# Side-chain substitutions in a nanobody against a MobA/MobL family protein

Target, a MobA/MobL family protein from Alphaproteobacteria (possibly a single domain of it): MYERTGAVHDYTRKSDIQHSEIMAPEGAPDWSLDRPALWNAVEASERRKNAQLAREVQLALPRELDADRQIALLRGFVRDEFVSRGMAADFPLHDHTGDGQAQPNAHVMLTMRSIDKTGFGLKVRDWRR

Starting binder, a nanobody (VHH) of 116 residues: QVQLVESGGGLVRTGGSLRLSCAASGSISSDVTIKWYRQAPGLQREWIATISSYGVLAYASSVEGRFTGSRENEETVYLYLNNLEPEDTAVYYCEVVDKIKKETYWGQGTQVTVSS

Predicted structure:
């Protein structure tokens, strides 16, 4: 359970989560791969009460791909565009129905700061320059 | 040299819609990612959308559900802006990231103004 439940906690509890993953840079501490530990650490690392704790990105995936290919494409995009810049990414995957017409979506939560073996570093600026 | 031209901006009322386009002329690779940014006066440039060559569409939370990207072809993409609000007033830029050439190209921008 997160110490201070924010949008991330409320988001995941509102969803039927079939699969979830945290991806972190090479060498990141083991606790960064545990969702409660990661987001509690993020909250503890920000001094201001109204600090932004995360960036949220919405991804739409090609509906014509099967689930394994959608997951592979999602993982590749997250690695190449976000994790490569030092952020940890938390992306719970929702079960999308095979009979639905909705665009498959993922909500990706990104840490504001880079993370390495020593913990959080500087805020990642111009992460999409 | 690749030239990028954004177009489709203009003046629109709150709740209105616009379609922005980004067109490239010149030699670009088959593996490009197109990104949209905006910059309001006195503010830093803000990323708002990415349209990857392999079908992933990414959006900042500030525009999610209101803006939609689509790729017309390898040289032209669109960004549909719906339910526009005064806070969306900005110059909108496209960026082409050529992953094969390892080069990045920018357009000069198109002004979007949303009146109340």
């Amino acid at each position: 359970m997160y110490e201070r439940t924010g949008a991330v906690h409320d988001y995941t509890r509102k969803s039927d989560i079939q699969h979830s993953e945290i991806m972190a840079p090479e060498g990141a501490p083991d606790w960064s791969l545990d969702r409660p530990a990661l987001w509690n650490a993020v909250e503890a690392s920000e001094r201001r009460k109204n600090a932004q704790l995360a960036r949220e990105v919405q991804l739409a995936l090609p509906r014509e791909l099967d689930a394994d290919r959608q997951i592979a494409l999602l993982r590749g995009f997250v690695r190449d565009e976000f994790v490569s810049r030092g952020m940890a990414a938390d992306f719970p995957l929702h079960d999308h129905t095979g009979d639905g017409q909705a665009q498959p979506n993922a909500h990706v939560m990104l840490t504001m700061r880079s993370i390495d073996k020593t913990g959080f570093g500087l805020k990642v600026r111009d992460w999409r320059r | 040299q690749v030239q990028l031209v954004e177009s489709g901006g203009g003046l629109v009322r709150t709740g209105g819609s616009l379609r922005l386009s980004c067109a490239a002329s010149g030699s670009i690779s088959s593996d490009v990612t197109i990104k949209w940014y905006r910059q309001a006066p006195g503010l830093q440039r803000e990323w708002i959308a990415t349209i990857s060559s392999y079908g992933v569409l990414a959006y900042a939370s500030s525009v999610e559900g209101r803006f939609t990207g689509s790729r017309e072809n390898e040289e032209t993409v669109y960004l549909y802006l719906n339910n526009l609000e005064p806070e969306d007033t900005a110059v909108y830029y496209c960026e082409v990231v050529d992953k094969i050439k390892k080069e990045t190209y920018w357009g000069q921008g198109t002004q979007v103004t949303v009146s109340s």

Residues are numbered sequentially along each chain, not by an antibody convention. The target site comprised a strand running from Glu56 to Ala60, the adjoining loop residues Leu61 and Pro62, a helical surface bearing Leu73, Phe77, Glu81 and Arg85, and a loop near the C-terminus.

In the starting complex, the binder's CDR2 formed backbone hydrogen bonds with the strand and laid side chains against target Leu59, Leu61, Leu73 and Phe77. Binder Lys35, in CDR1, made a salt bridge with target Glu81, close to the like charge of Arg85. The binder's framework residues Tyr37, Trp47 and Trp106 met the C-terminal loop.

All structures and effects described here were computed by prediction and comparison, not measured. Each variant was compared with the working design, meaning the best design up to that point.

## 1. Ser52Arg

In this binder, Ser52Arg was predicted to reduce binding sharply. The small CDR2 serine had rested against target Phe77, and with arginine there the complex could not be placed reliably. Although the acidic target residue Glu81 lay nearby, a long, charged side chain probably needed more room than the aromatic ring allowed. Serine was kept.

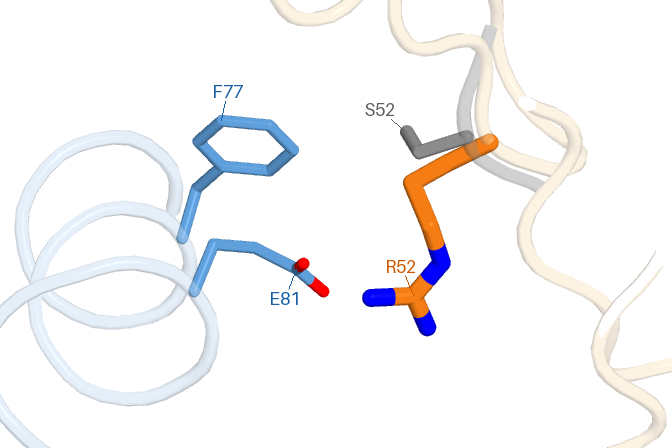
Ser52Arg laid onto the earlier pose near target Phe77 and Glu81, with the old side chain gray, the new one orange and target residues blue. Each close-up shows one of several predicted models, with close polar atoms joined by dashes; the description keeps to bonds found in a majority of the models.

## 2. Tyr54Asp

Carrying Tyr54Asp, the binder was expected to bind the target about as before. The CDR2 tyrosine had leaned on target Leu73, and the aspartate did the same. Exchanging an aromatic ring for a short acid at so little cost suggested a partly exposed position, where a charge could remain in water. With no clear gain, tyrosine stayed.

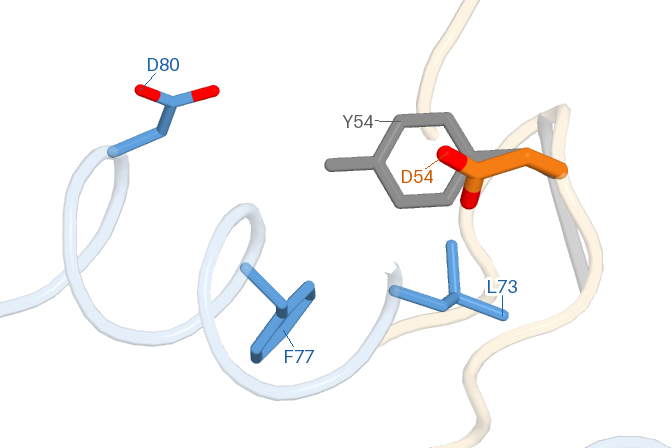
Tyr54Asp with target Leu73, Phe77 and Asp80.

## 3. Lys99Leu

Predicted affinity was severely compromised by Lys99Leu. The lysine, in CDR3, had only grazed target Glu81, yet the leucine variant had no dependable binding mode. Opposite charges attract without close packing, so the lysine may have contributed more than its slight contact implied. Leucine could offer the carboxylate nothing comparable and was not adopted.

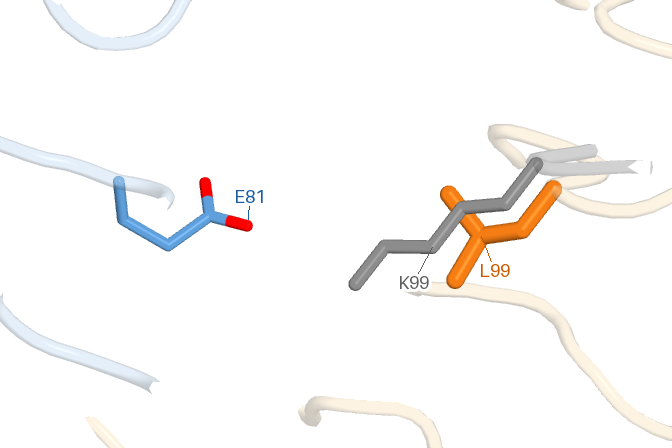
Lys99Leu laid onto the earlier pose beside target Glu81.

## 4. Gly55Leu

Relative to the working design, Gly55Leu made the predicted interaction weaker. This CDR2 glycine had lightly brushed target Ala60 and Pro62, and the variant's position on the target was uncertain. Glycine fits tight spaces and adopts backbone angles that strain other residues; either property could have mattered here. Glycine was retained.

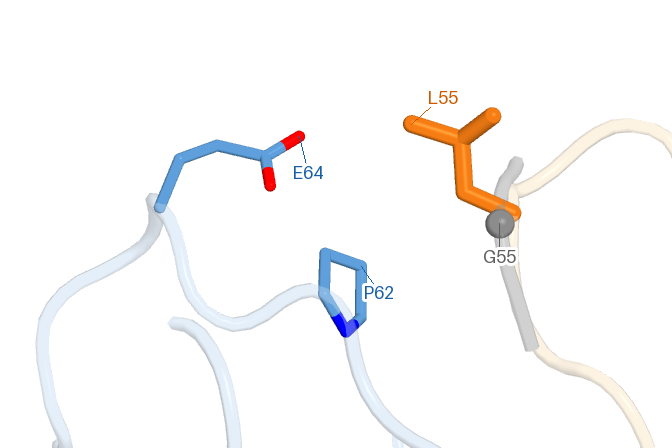
Gly55Leu with target Pro62 and Glu64.

## 5. Val56Ala

When Val56Ala was applied, computed binding fell steeply. The CDR2 valine had nestled among target Leu59, Leu61, Leu73 and Phe77, a hydrophobic pocket between strand and helix. No trustworthy arrangement emerged with alanine. Removing the valine's methyl groups presumably left the pocket underfilled, and the substitution was discarded.

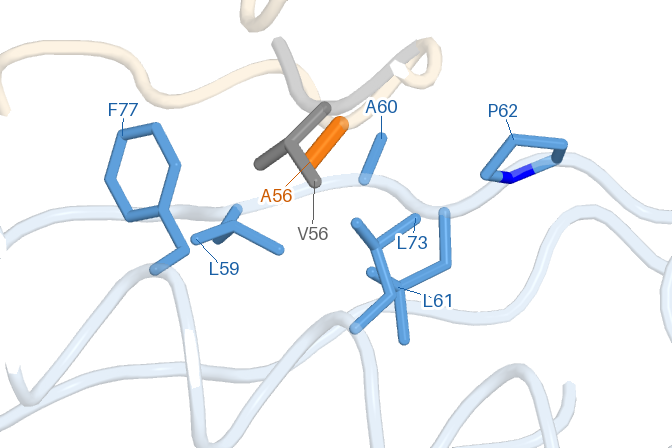
Val56Ala with target Leu59, Ala60, Leu61, Pro62, Leu73 and Phe77.

## 6. Val56Trp

Val56Trp was predicted to reduce binding greatly in this binder. It replaced the valine in the same pocket with a large, rigid indole, and the complex again lacked a well-defined structure. Read alongside the alanine variant, this suggested that the pocket selected for size and shape as well as hydrophobicity. Valine remained.

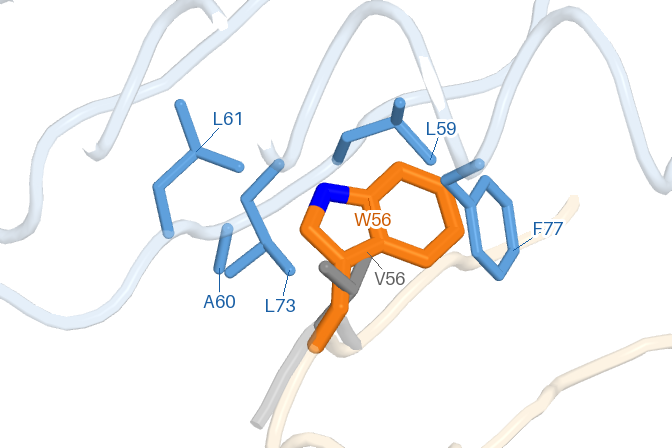
Val56Trp laid onto the earlier pose among target Leu59, Ala60, Leu61, Leu73 and Phe77.

## 7. Ala58Asp

With Ala58Asp, the binder was expected to bind far less readily. The methyl group of this CDR2 alanine had sat against target Phe77, whereas the aspartate variant could not be docked with confidence. Aspartate is both larger and charged, and stripping water from a carboxylate beside a nonpolar ring is costly. Crowding, charge or both could have been responsible, and alanine was kept.

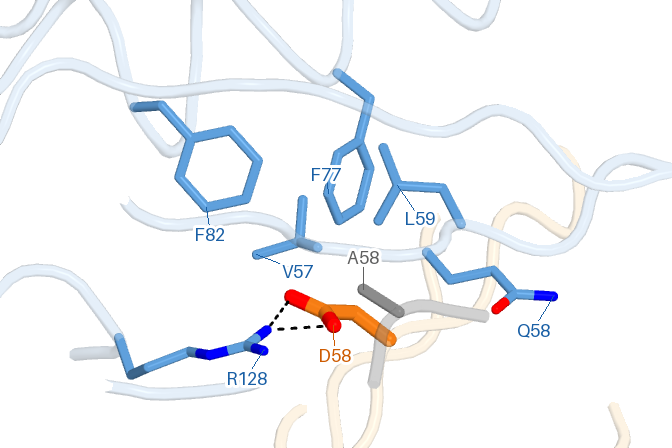
Ala58Asp with target Val57, Gln58, Leu59, Phe77, Phe82 and Arg128.

## 8. Gly55Trp

The modelled affinity of the Gly55Trp variant was compromised. The glycine's light contact with target Ala60 and Pro62 gave way to an uncertain binding mode. An indole can stack against proline, but no such benefit was evident. As with leucine, adding a side chain seemed to disturb this part of CDR2, so the working design was unchanged.

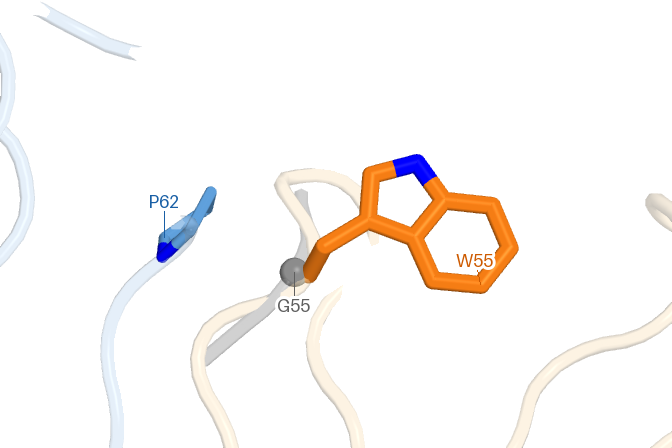
Gly55Trp beside target Pro62.

## 9. Tyr59Ile

Compared with the working design, Tyr59Ile left the predicted interaction neither clearly stronger nor weaker. The CDR2 tyrosine had formed a backbone-to-backbone hydrogen bond with target Gln58, and isoleucine preserved it. Such a bond does not require a particular side chain, and isoleucine suits an extended backbone, which probably explained the tolerance. Elsewhere, binder Tyr37 lost its packing against target Arg128 at no evident net cost. The substitution was not carried forward.

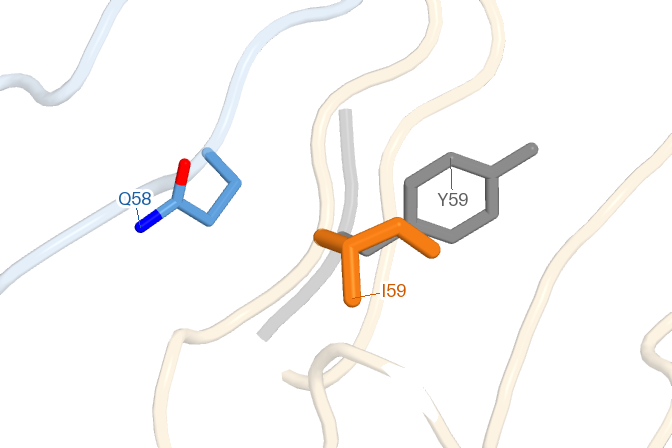
Tyr59Ile beside target Gln58.

## 10. Gly55Val

Introducing Gly55Val sent predicted binding down sharply. Where glycine had skimmed target Ala60 and Pro62, valine left the complex without a reliable structure. It fared worse than the larger leucine and tryptophan, so bulk alone could not account for the loss. Valine branches at its beta carbon, which restricts the backbone and may have been especially awkward here. Glycine stayed.

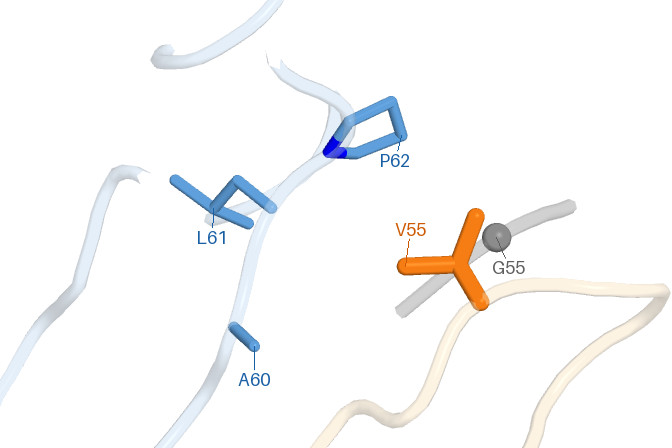
Gly55Val laid onto the earlier pose near target Ala60, Leu61 and Pro62.

## 11. Gly55Phe

In this binder, Gly55Phe caused a large predicted loss of binding and was set aside. No credible placement replaced the glycine's close approach to target Ala60 and Pro62. Phenylalanine has no beta branch, so branching could not be the whole explanation at this position. The common factor was the loss of glycine, and the contacts did not explain why some replacements cost more than others.

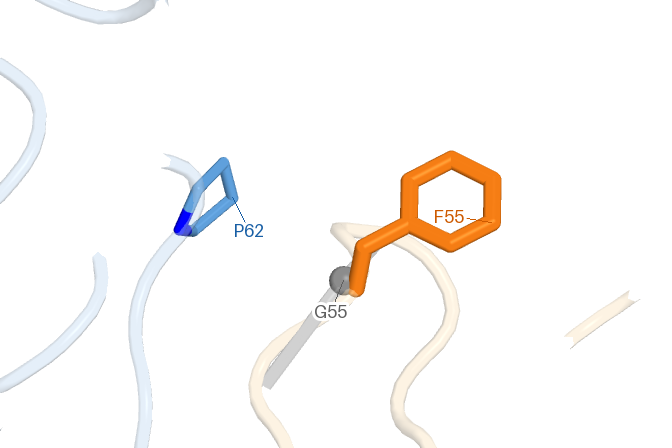
Gly55Phe beside target Pro62.

## 12. Ala58Tyr

Bearing Ala58Tyr, the binder was predicted to engage the target much less readily. An aromatic ring might seem a natural partner for target Phe77, which the alanine had touched, but the variant found no convincing fit. Because a neutral residue also did badly where aspartate had, limited space became the likelier shared cause. Alanine was retained.

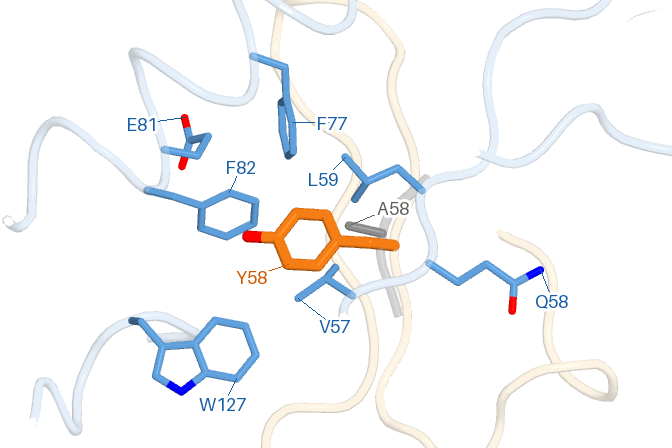
Ala58Tyr with target Val57, Gln58, Leu59, Phe77, Glu81, Phe82 and Trp127.

## 13. Ala58Trp

Expected affinity was heavily compromised by Ala58Trp. The alanine's contact with target Phe77 again gave way to a poorly defined complex. Binder position 58 lay between residues 57 and 59, both hydrogen-bonded to the target strand, so a bulky group there could plausibly have forced the backbones apart. The working design kept its alanine.

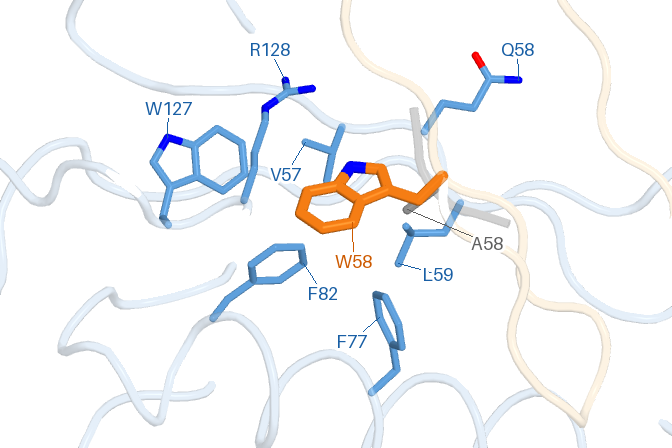
Ala58Trp with target Val57, Gln58, Leu59, Phe77, Phe82, Trp127 and Arg128.

## 14. Thr104His

Relative to the working design, Thr104His made the predicted interaction stronger. The CDR3 threonine had made no consistent contact with the target, whereas histidine lay against target Arg129. An imidazole reaches farther than threonine and offers a flat face to an arginine side chain, which may have supplied the gain. This came despite the loss of a hydrogen bond from binder Tyr37 to the backbone of target Arg128. His104 became part of the working design.

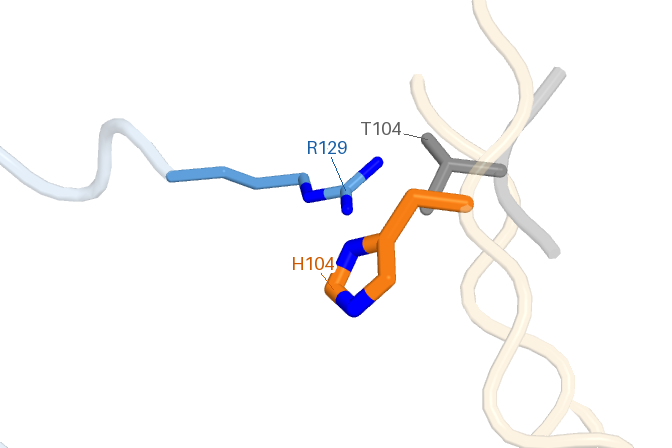
Thr104His beside target Arg129.

## 15. Leu57Phe

When Leu57Phe was applied to the His104 design, computed binding went up. The CDR2 leucine had made a backbone hydrogen bond with target Ala60, and phenylalanine made the same one, so the contacts did not explain the improvement. Phenylalanine is well suited to beta strands and may have steadied this segment, though that remained conjecture. Phe57 was carried forward alongside His104.

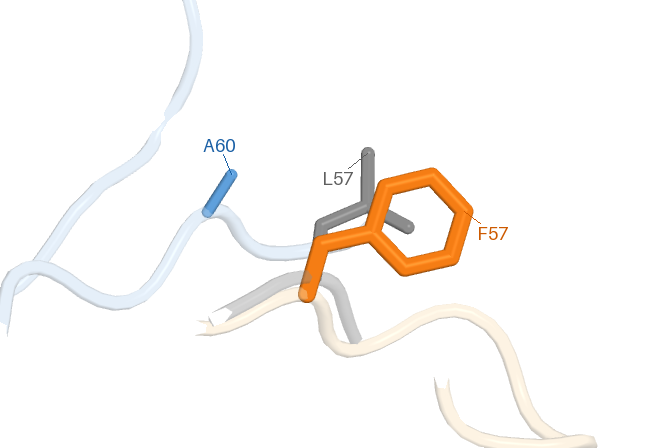
Leu57Phe beside target Ala60.

## 16. Gly55Ile

In the binder carrying Phe57 and His104, Gly55Ile was predicted to reduce binding drastically. The glycine now lay in faint contact with target Ala60, Leu61 and Pro62, and the isoleucine variant could not be positioned with any certainty. The result matched that of valine, also beta-branched, and supported the inference that the position needed glycine's small size or backbone freedom. Glycine was kept.

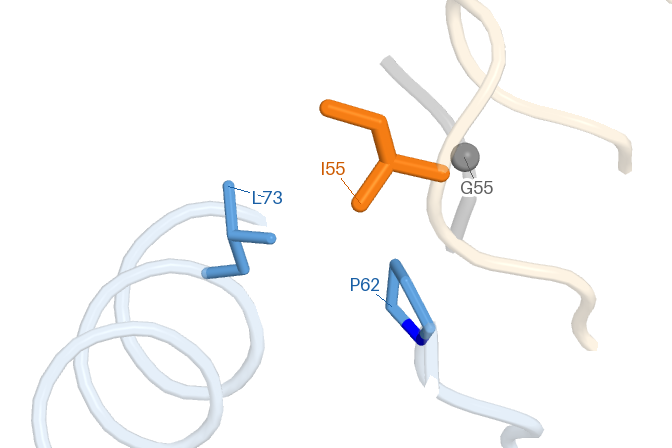
Gly55Ile with target Pro62 and Leu73.

## 17. Tyr54Gly

With Tyr54Gly, the binder was expected to bind much as the working design did. Tyrosine had rested against target Leu73 and Phe77, while glycine only brushed Pro62 and Leu73. Elsewhere, binder His104 gained packing and a hydrogen bond with target Arg128, which may have offset a loss. Together with the aspartate variant, however, the result suggested that the tyrosine ring was dispensable. Glycine brought no clear advantage and was not adopted.

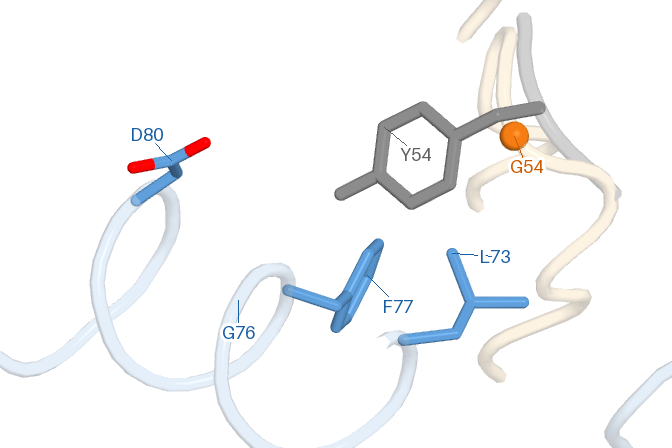
Tyr54Gly with target Leu73, Gly76, Phe77 and Asp80.

## 18. Thr50Arg

Thr50Arg left the predicted affinity badly compromised. The CDR2 threonine had pressed against target Phe77, and the arginine variant had no reliable bound structure. As at position 52, the nearby target Glu81 did not rescue a long cationic side chain, probably because there was too little space beside the ring. Threonine was retained.

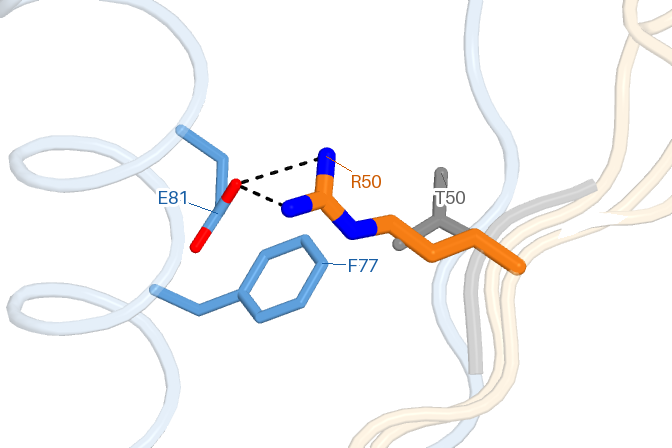
Thr50Arg with target Phe77 and Glu81.

## The resulting design

The best design overall combined Leu57Phe and Thr104His: QVQLVESGGGLVRTGGSLRLSCAASGSISSDVTIKWYRQAPGLQREWIATISSYGVFAYASSVEGRFTGSRENEETVYLYLNNLEPEDTAVYYCEVVDKIKKEHYWGQGTQVTVSS

It was predicted to bind far better than the starting nanobody, although its modelled interface was only moderately confident. CDR2 kept its contacts with the target strand and Phe77, and binder Lys99 joined Lys35 in forming a salt bridge with target Glu81. In the framework, binder Ser61 made a backbone hydrogen bond with target Glu56, Arg45 lay against target Trp127, and Trp47 met target Val57 and Asp126. The contact between binder His104 and target Arg129 was not among those seen in this structure, so its role remained tentative.

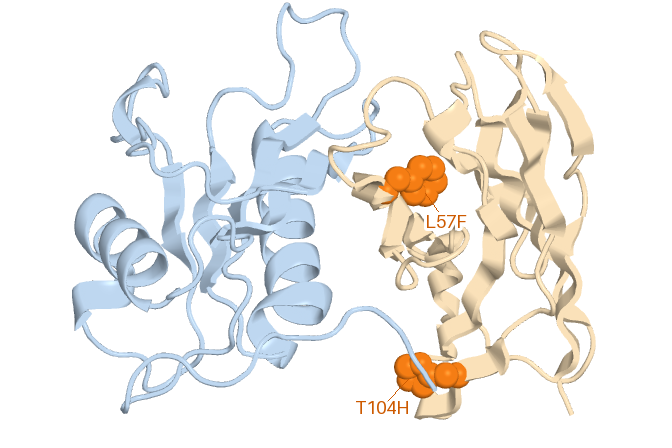
The whole final complex, with the target pale blue, the binder pale orange and the side chains that differ from the start as orange spheres.

## What the target asks of a binder

The predictions favored a closely fitted CDR2. Binder position 56 called for a medium-sized hydrophobic side chain, valine, in the pocket formed by target Leu59, Leu61, Leu73 and Phe77; both alanine and tryptophan fared far worse. Around Phe77, they favored the small, uncharged binder residues Thr50, Ser52 and Ala58. Position 55 preferred glycine to every replacement tried, all of them hydrophobic or aromatic.

Binder positions 57 and 59 held the target strand through their backbones and allowed some choice of side chain, with phenylalanine favored over leucine at 57. Position 54 was also permissive. Beyond CDR2, the predictions favored lysine at 99, facing target Glu81 together with the untested Lys35, and histidine over threonine at 104, near the target's C-terminal arginines.

The changes to avoid were added bulk or charge at the small residues against Phe77, a poorly sized residue in the hydrophobic pocket, a bulky side chain in place of Gly55, and loss of the positive charge at binder position 99.